The target, a Bro-N domain-containing protein from Bacteroidales: MFQTFLINGKNKRYAMIKIGNFEIEYDRNAPERVAVKIETDKNGEVWLSKCDIARAYDVFVQSVNAGLKSLAKTGDFDEYTDVRVEHFIYNGKNCSTDLYGLKTIVALGFRMKGLKCEAFRKWAARRLAESFEAKKNTVILCMTGEKRKGLN

The starting nanobody: QVQLQESGGGLVQAGGSLRLSCAASGTIVSKYYNGWYRQAPGKEREFVATIYGRGRTYYADSVKGRFTISRDNAKNTVYLQMNSLKPEDTAVYYCAVIKRDIYTDSPPYYYWGQGTQVTVSS

The two are predicted to dock like this:
Amino acid sequence: MFQTFLINGKNKRYAMIKIGNFEIEYDRNAPERVAVKIETDKNGEVWLSKCDIARAYDVFVQSVNAGLKSLAKTGDFDEYTDVRVEHFIYNGKNCSTDLYGLKTIVALGFRMKGLKCEAFRKWAARRLAESFEAKKNTVILCMTGEKRKGLN
Amino acid sequence: QVQLQESGGGLVQAGGSLRLSCAASGTIVSKYYNGWYRQAPGKEREFVATIYGRGRTYYADSVKGRFTISRDNAKNTVYLQMNSLKPEDTAVYYCAVIKRDIYTDSPPYYYWGQGTQVTVSS
């Protein structure tokens, strides 16, 4: 973590270099109640720095680096299309930071180790399974006999 | 090896327009981050615009709405369209190809052109 410090009790400029947010609420005393909060901007986008991603998953930045490399190796991440570079002025100098989109943030949760990563994967699997149960019933009826639409 | 040649600079009146070109050889511009930077006399080189990925762009606040960066991948060329020019835009403009290693903490590596002078008279 090479940014963000307090001046007069306020976090400084580096906390402002993100779009949306991604948080995993995890309670060691109630791990089954894990909650994932995804806050998008007006365009439905989330863009976070490596440091913010590491913080969200409670991992070291080196784990994020390794996760990105693993995703690139399998074709699930392309540095030249999946990274947004934000430019800003700090102390009179031109600076920049790399931001990563929601698809990459989610994919990283499946490549990294850690308690919050495990909690995220369980949450994601549950939410996906719930989503398909209603649609699966409709599709199964179509596949076992004749097509039916609109059954929920 | 990597060579970047800027062109299209010159003298223009305030409110006028110029288009800068950066022809690249020894590299493929679409594989990397591309940028325009400028340096006025006695000042540090400053960021103007960047283009990366499949055409995502970013601009310095001082040029946003007036300048447009673009790329022609077939010609391996990066452009900077400069409209509504002001005297404070007077500088040598440099094109850059920026190679990054995002899988480590290594800093980015810049390849620079020789620069083209833009002078905006009042």

The site combined a strand surface around target V85, H87 and D98, a loop carrying F77, E79 and Y80, and helical residues including K50, L68, K69 and A72. In the starting model, the nanobody's CDR1 and CDR2 lay against the loop and strands, while CDR3 reached across to the helices. Residues are numbered sequentially along each chain, not by an antibody scheme.

Every structure here was predicted, and every outcome was computed rather than measured.

## Trial 1: Y32W

Binder Y32, in CDR1, rested against target Y80 and was enlarged to tryptophan. The design ranked about level with the start, which remained the running best. W32 only grazed Y80, and binder T50 lost its packing against target H87, so the larger ring apparently added no useful surface.

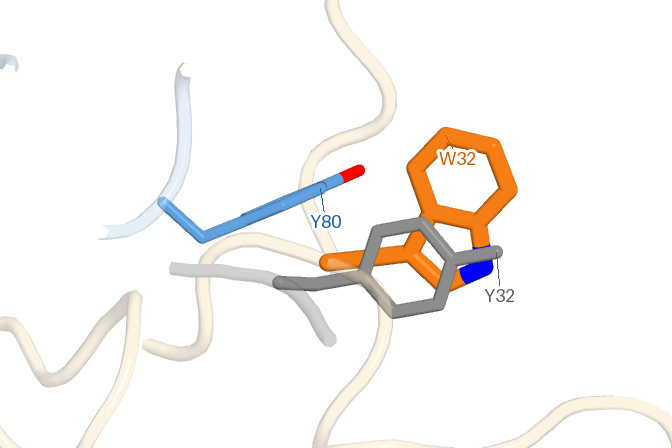
Y32W beside target Y80, with the old side chain in gray, the new one in orange and the target in blue. These views use one predicted model apiece and draw its polar contacts as dashes; the text goes by what most predictions agree on, which may be fewer bonds.

## Trial 2: R56Y

R56 in CDR2, which brushed target W47 and R84, became tyrosine. Predicted affinity was essentially unchanged, and the mutation was not kept. Y56 made only glancing contact with target T81, seemingly exchanging one marginal interaction for another.

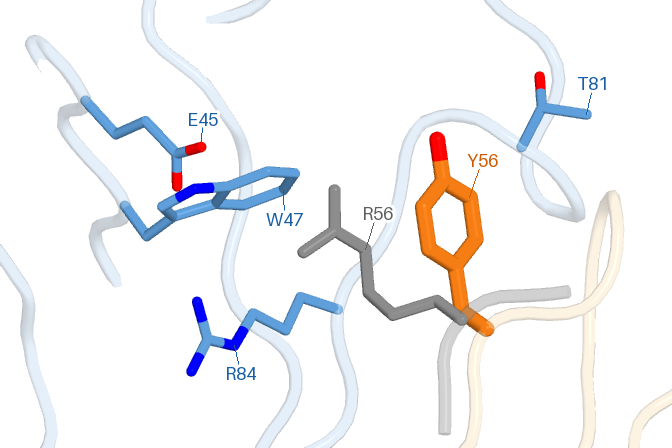
R56Y with target E45, W47, T81 and R84.

## Trial 3: Y58V and R100P

Valine replaced CDR2's Y58, which lightly touched target V85, E86 and H87, and proline replaced CDR3's R100, which formed a salt bridge with target D98. The pair ranked far worse and was dropped. No reliable pose emerged, so there were no new contacts to read. Proline removes the charge and restricts the backbone, which may have disturbed CDR3, but its effect cannot be separated from the valine's.

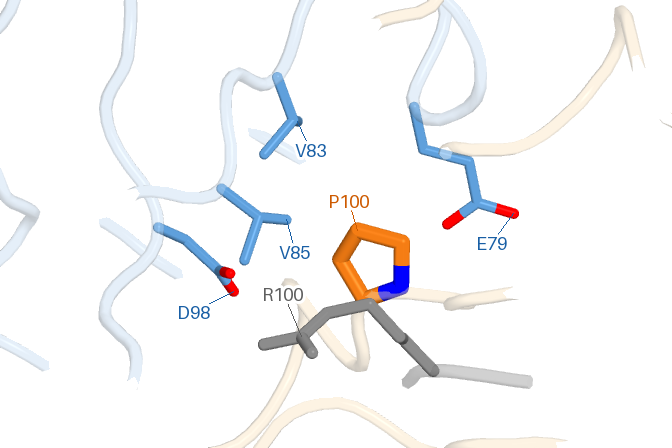
R100P with target E79, V83, V85 and D98.

## Trial 4: Y103R

Y103 in CDR3 lay against target L68, K69, A72 and F77, and was changed to arginine. This was predicted to impair binding severely, and tyrosine stayed. The binder could no longer be placed with confidence. A flexible, positive side chain is probably a poor substitute for a ring on a mostly nonpolar patch that already carries a lysine.

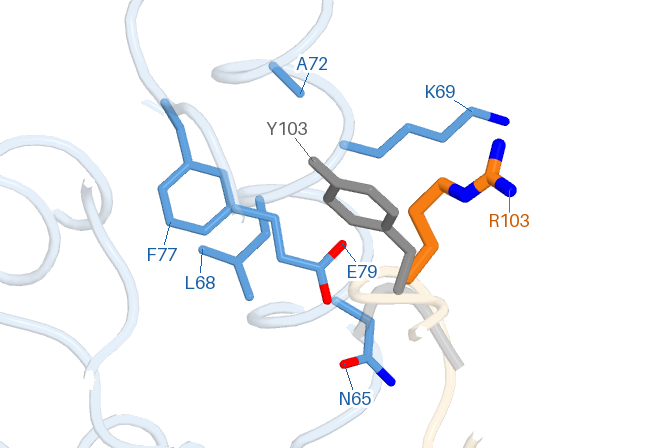
Y103R near target L68, K69, A72 and F77.

## Trial 5: Y33E and D105M

Y33 in CDR1, which hydrogen-bonded to the backbone of target E79 and leaned on V85, became glutamate. D105 in CDR3, at the fringe of target V61 and N65, became methionine. The design was superior by the score and became the running best.

Binder E33 and T50 now hydrogen-bonded to target H87, binder R100 bonded to target S96, and M105 settled against target V61. Glutamate plausibly suits the histidine, as methionine suits the valine, though this trial alone could not divide the credit.

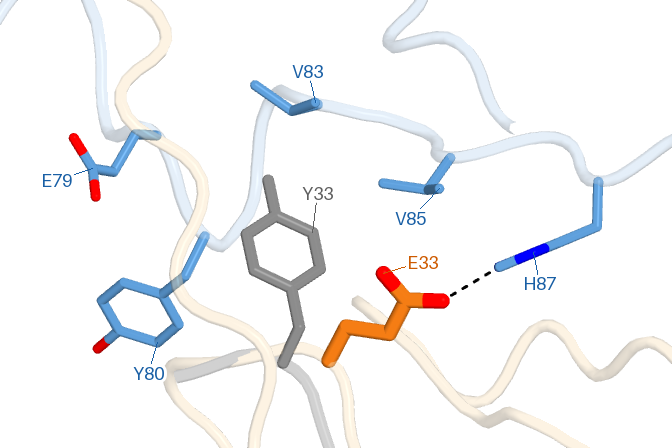
Y33E among target E79, Y80, V85 and H87.

## Trial 6: E33I and Y103F

Isoleucine replaced E33, the partner of target H87, while Y103, on the patch around target L68 and F77, became phenylalanine. Predicted affinity decreased, and neither mutation was kept. F103 preserved the ring's packing, but I33 only skimmed target Y80 and V85, and H87 lost its hydrogen bonds to binder positions 33 and 50. That loss is the likelier cause, although the missing tyrosine hydroxyl may also have mattered.

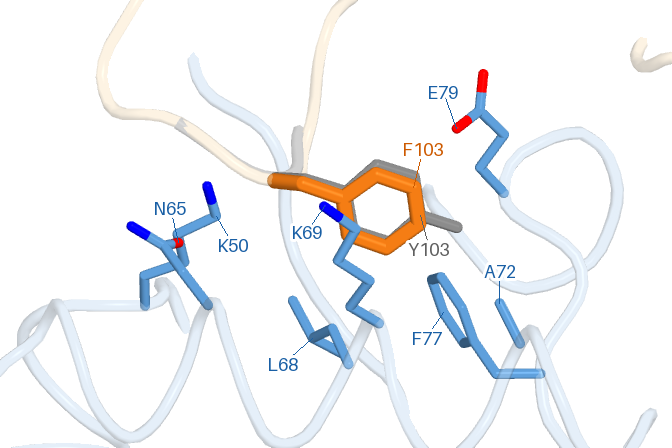
Y103F with target L68, K69, A72, F77 and E79.

## Trial 7: K31T and T104D

K31 in CDR1, lying against target Y80, became threonine, and T104 in CDR3, whose backbone hydrogen-bonded to target K50, became aspartate. The result ranked worse and was set aside. D104 kept the backbone bond, whereas T31 scarcely reached Y80. Either reduced packing or the cost of bringing a carboxylate near the interface could account for it.

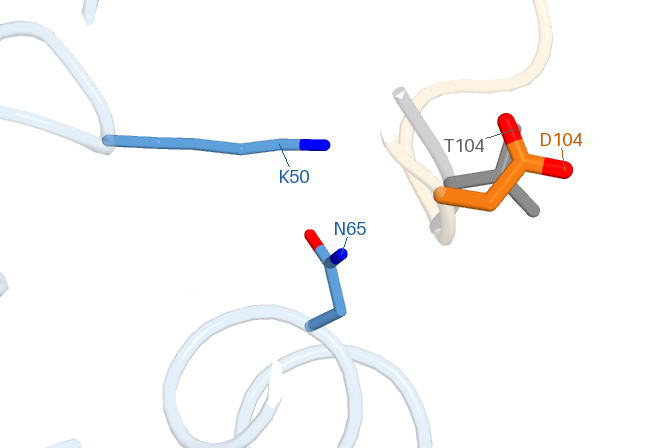
T104D beside target K50 and N65.

## Trial 8: I102F

I102 in CDR3 touched target F77 and E79, with its backbone bonded to target K50. Changing it to phenylalanine was predicted to improve binding, and the mutation was carried forward. F102 held the backbone bond and lay against target E79, V83 and D98. Elsewhere, binder G53 and Y58 gained hydrogen bonds to target Y80 and E86, respectively. The broad ring probably filled the space between the target's loop and strands more fully.

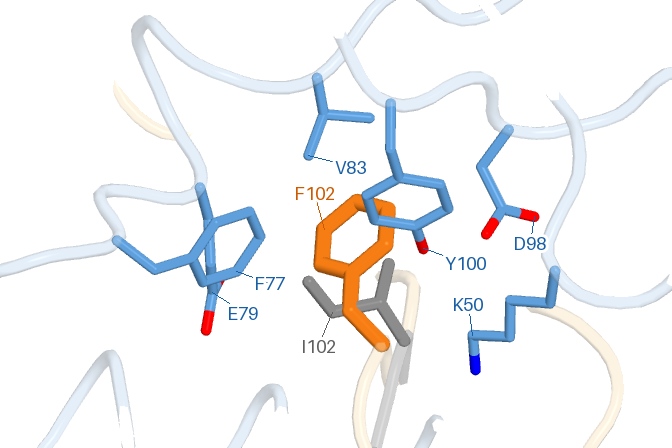
I102F among target K50, F77, E79, V83 and D98.

## Trial 9: S30M and Y110V

S30 in CDR1, just within reach of target Y80, became methionine, and Y110 in CDR3, which had no consistent target contact, became valine. Predicted affinity increased, and both joined the running best. M30 packed against Y80, binder R54 met target T81, and framework E44 formed a salt bridge with target K93. Better coverage of Y80 is a reasonable explanation, but an indirect contribution from V110 remains possible.

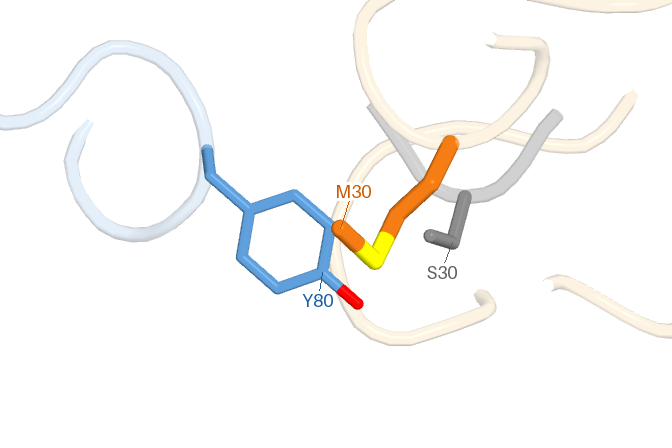
S30M beside target Y80.

## Trial 10: M30T and F102N

Threonine replaced M30, which rested on target Y80, and asparagine replaced F102, which covered target E79, V83 and D98. The design was far inferior by the score and was discarded. The pose shifted, T30 barely met Y80, and N102 hydrogen-bonded to target E79 and Y100. The new polar contacts apparently could not make up for removing both large nonpolar side chains.

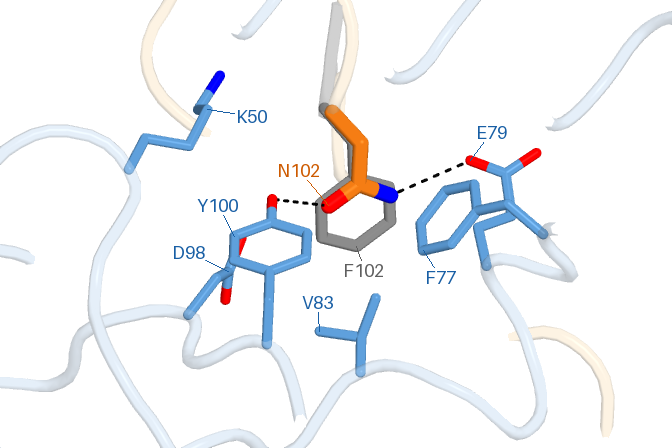
F102N with target K50, E79, V83, D98 and Y100.

## Trial 11: Y58G

By now binder Y58 lay along target V85, E86 and H87 and hydrogen-bonded to E86. It was cut back to glycine. The design ranked better and became the running best.

G58 had no lasting target contact, but the pose shifted. The backbones of framework R45 and F47 bonded to target N94, and binder Y52 packed against target R84. Some interactions went, including the salt bridge from binder E44 and the hydrogen bond from binder T50. Removing the ring may have let the framework settle more favorably, so a side chain with good contacts of its own can still be worth testing.

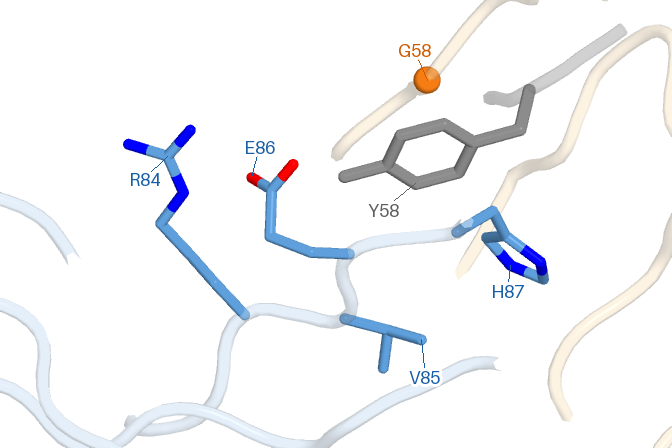
Y58G alongside target R84, V85, E86 and H87.

## Trial 12: E33Y

E33, still hydrogen-bonded to target H87, was returned to the original tyrosine. Predicted affinity decreased sharply, so glutamate stayed. Y33 leaned on target V85 without bonding to H87, and the backbone bonds from binder G53 to target Y80 and from binder T104 to target K50 disappeared. This reversion isolated position 33, suggesting that glutamate's hold on H87 helped seat the wider interface.

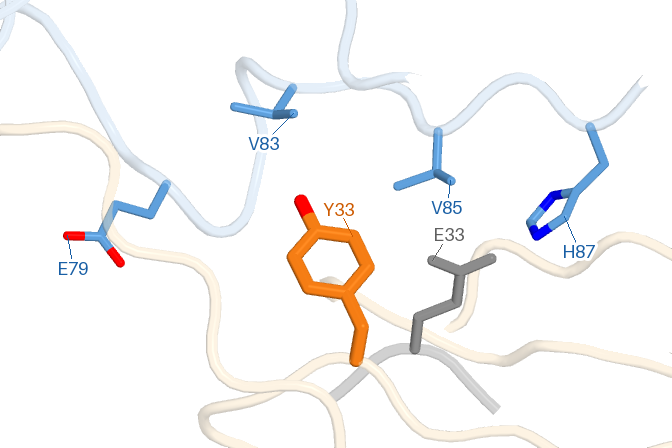
E33Y with target E79, V83, V85 and H87.

## Trial 13: Y52V and S106N

Y52 in CDR2, which covered target R84 and V85 and bonded to the V85 backbone, became valine. S106 in CDR3, with no regular target partner, became asparagine. The pair was inferior by the score and was not retained. N106 remained uninvolved, and V52 kept only the V85 packing. Losing tyrosine's reach and hydroxyl seems the likelier cause, though it was not tested alone.

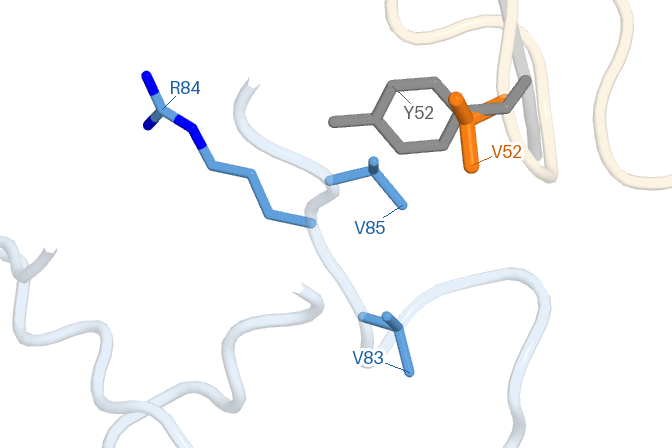
Y52V beside target V83, R84 and V85.

## Trial 14: E33I and G53D

Isoleucine replaced E33 opposite target H87, and aspartate replaced CDR2's G53, whose backbone bonded to target Y80. Together they were predicted to impair binding greatly and were rejected. The binder moved and lost its framework bonds to target N94, and I33 had no stable contact. D53 made a backbone bond with target T81 but sat near target D82. Repulsion between those carboxylates may have compounded the loss of the H87 bond.

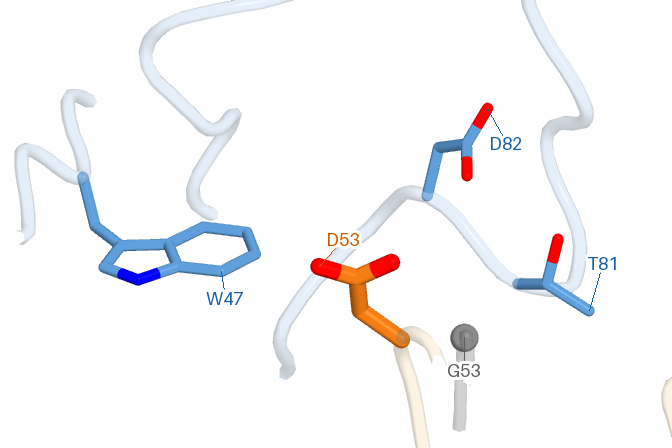
G53D with target W47, T81 and D82, the old binder laid onto the new pose.

## Trial 15: G53N and F102L

G53, with its backbone bond to target Y80, became asparagine, while F102, against target E79, V83 and D98, became leucine. This ranked far worse, leaving the running best unchanged. N53 hydrogen-bonded to the backbones of target Y80 and V83, and L102 kept the bond to target K50 while touching F77, E79 and D98. These contacts do not explain so large a drop.

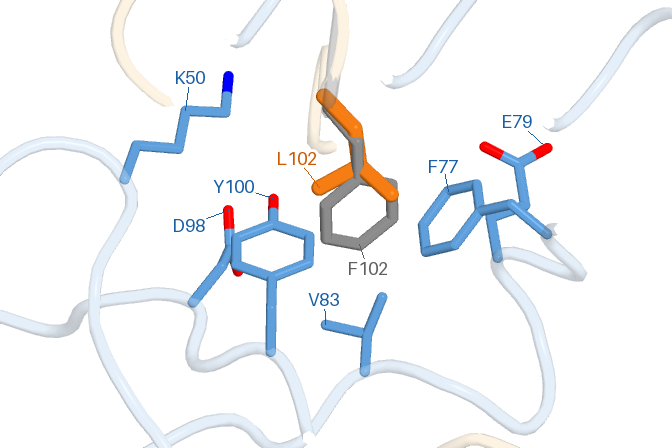
F102L among target K50, F77, E79, V83 and D98.

## Trial 16: R100Q

R100 lay across target V85 and hydrogen-bonded to target S96. With glutamine in its place, predicted affinity decreased, and arginine was retained. Q100 bonded to target D98 instead, and binder T104 lost its backbone bond to target K50. The shorter, neutral side chain probably could not reproduce arginine's combination of reach and charge.

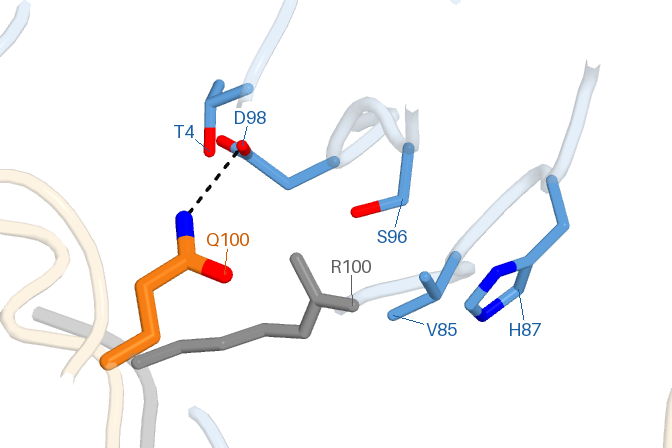
R100Q with target V85, H87, S96 and D98.

## Trial 17: T104S

T104, bonded through its backbone to target K50, was trimmed to serine. The design was comparable by the score, and the running best stood. S104 made the same bond, suggesting that threonine's methyl group contributed little.

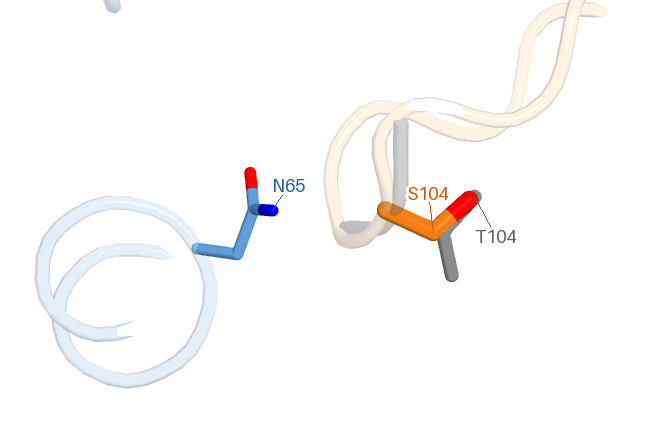
T104S beside target N65.

## Trial 18: R100A

Alanine replaced R100, removing the side chain that met target V85 and S96. The design ranked worse and was not adopted. A100 only grazed target D98. Binder E33 gained packing against V85 and binder R56 bonded to the backbone of target V83, but these apparently did not compensate. As with glutamine, a shorter, uncharged residue seemed to serve this surface less well.

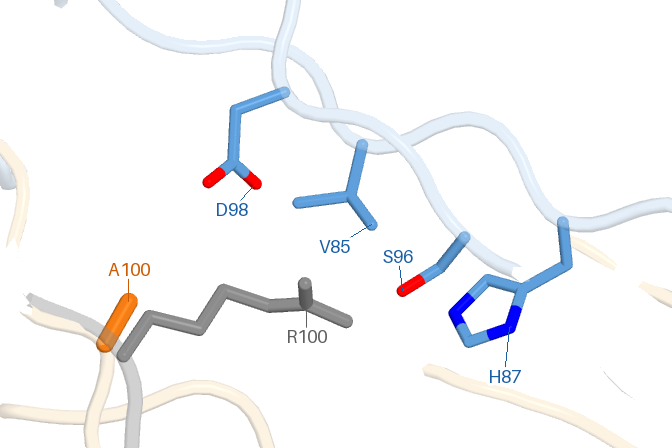
R100A with target V85, H87, S96 and D98.

## The final design and what the target favors

The overall best came from trial 11. It carried S30M, Y33E, Y58G, I102F, D105M and Y110V, ranked far better than the start, and had a confidently predicted interface.

Its sequence: QVQLQESGGGLVQAGGSLRLSCAASGTIVMKYENGWYRQAPGKEREFVATIYGRGRTGYADSVKGRFTISRDNAKNTVYLQMNSLKPEDTAVYYCAVIKRDFYTMSPPYVYWGQGTQVTVSS

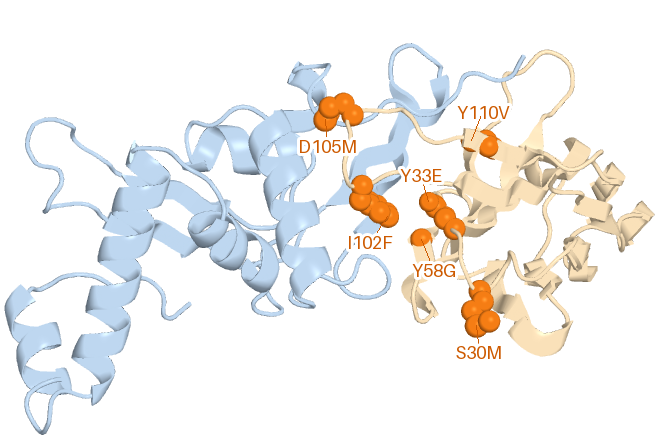
The final complex, with the target in pale blue, the binder in pale orange and side chains that differ from the start as orange spheres.

Along the target's strands, the predictions favored glutamate at binder position 33 to hydrogen-bond with H87, and arginine at 100 to span V85 and S96. In CDR3 they favored aromatic rings, with phenylalanine at 102 against target E79, V83 and D98, and tyrosine at 103 on target L68, K69, A72 and F77. The backbone at 102 and 104 held target K50. Glycine at 58 was preferred to tyrosine, apparently because it let the framework backbone reach target N94.

Support was less direct for binder Y52 against target R84 and V85, G53 beside target Y80, and the methionines introduced at 30 and 105 near target Y80 and V61, since each was changed only in a pair.

The predictions argued against arginine at 103, tyrosine at 33 and shorter neutral residues at 100. They also disfavored combinations that put isoleucine at 33, a side chain at 53 or a smaller residue at 102. New hydrogen bonds alone were a poor guide, since they also appeared in designs that ranked far worse. The favored binder kept its glutamate on target H87 and its CDR3 rings well packed.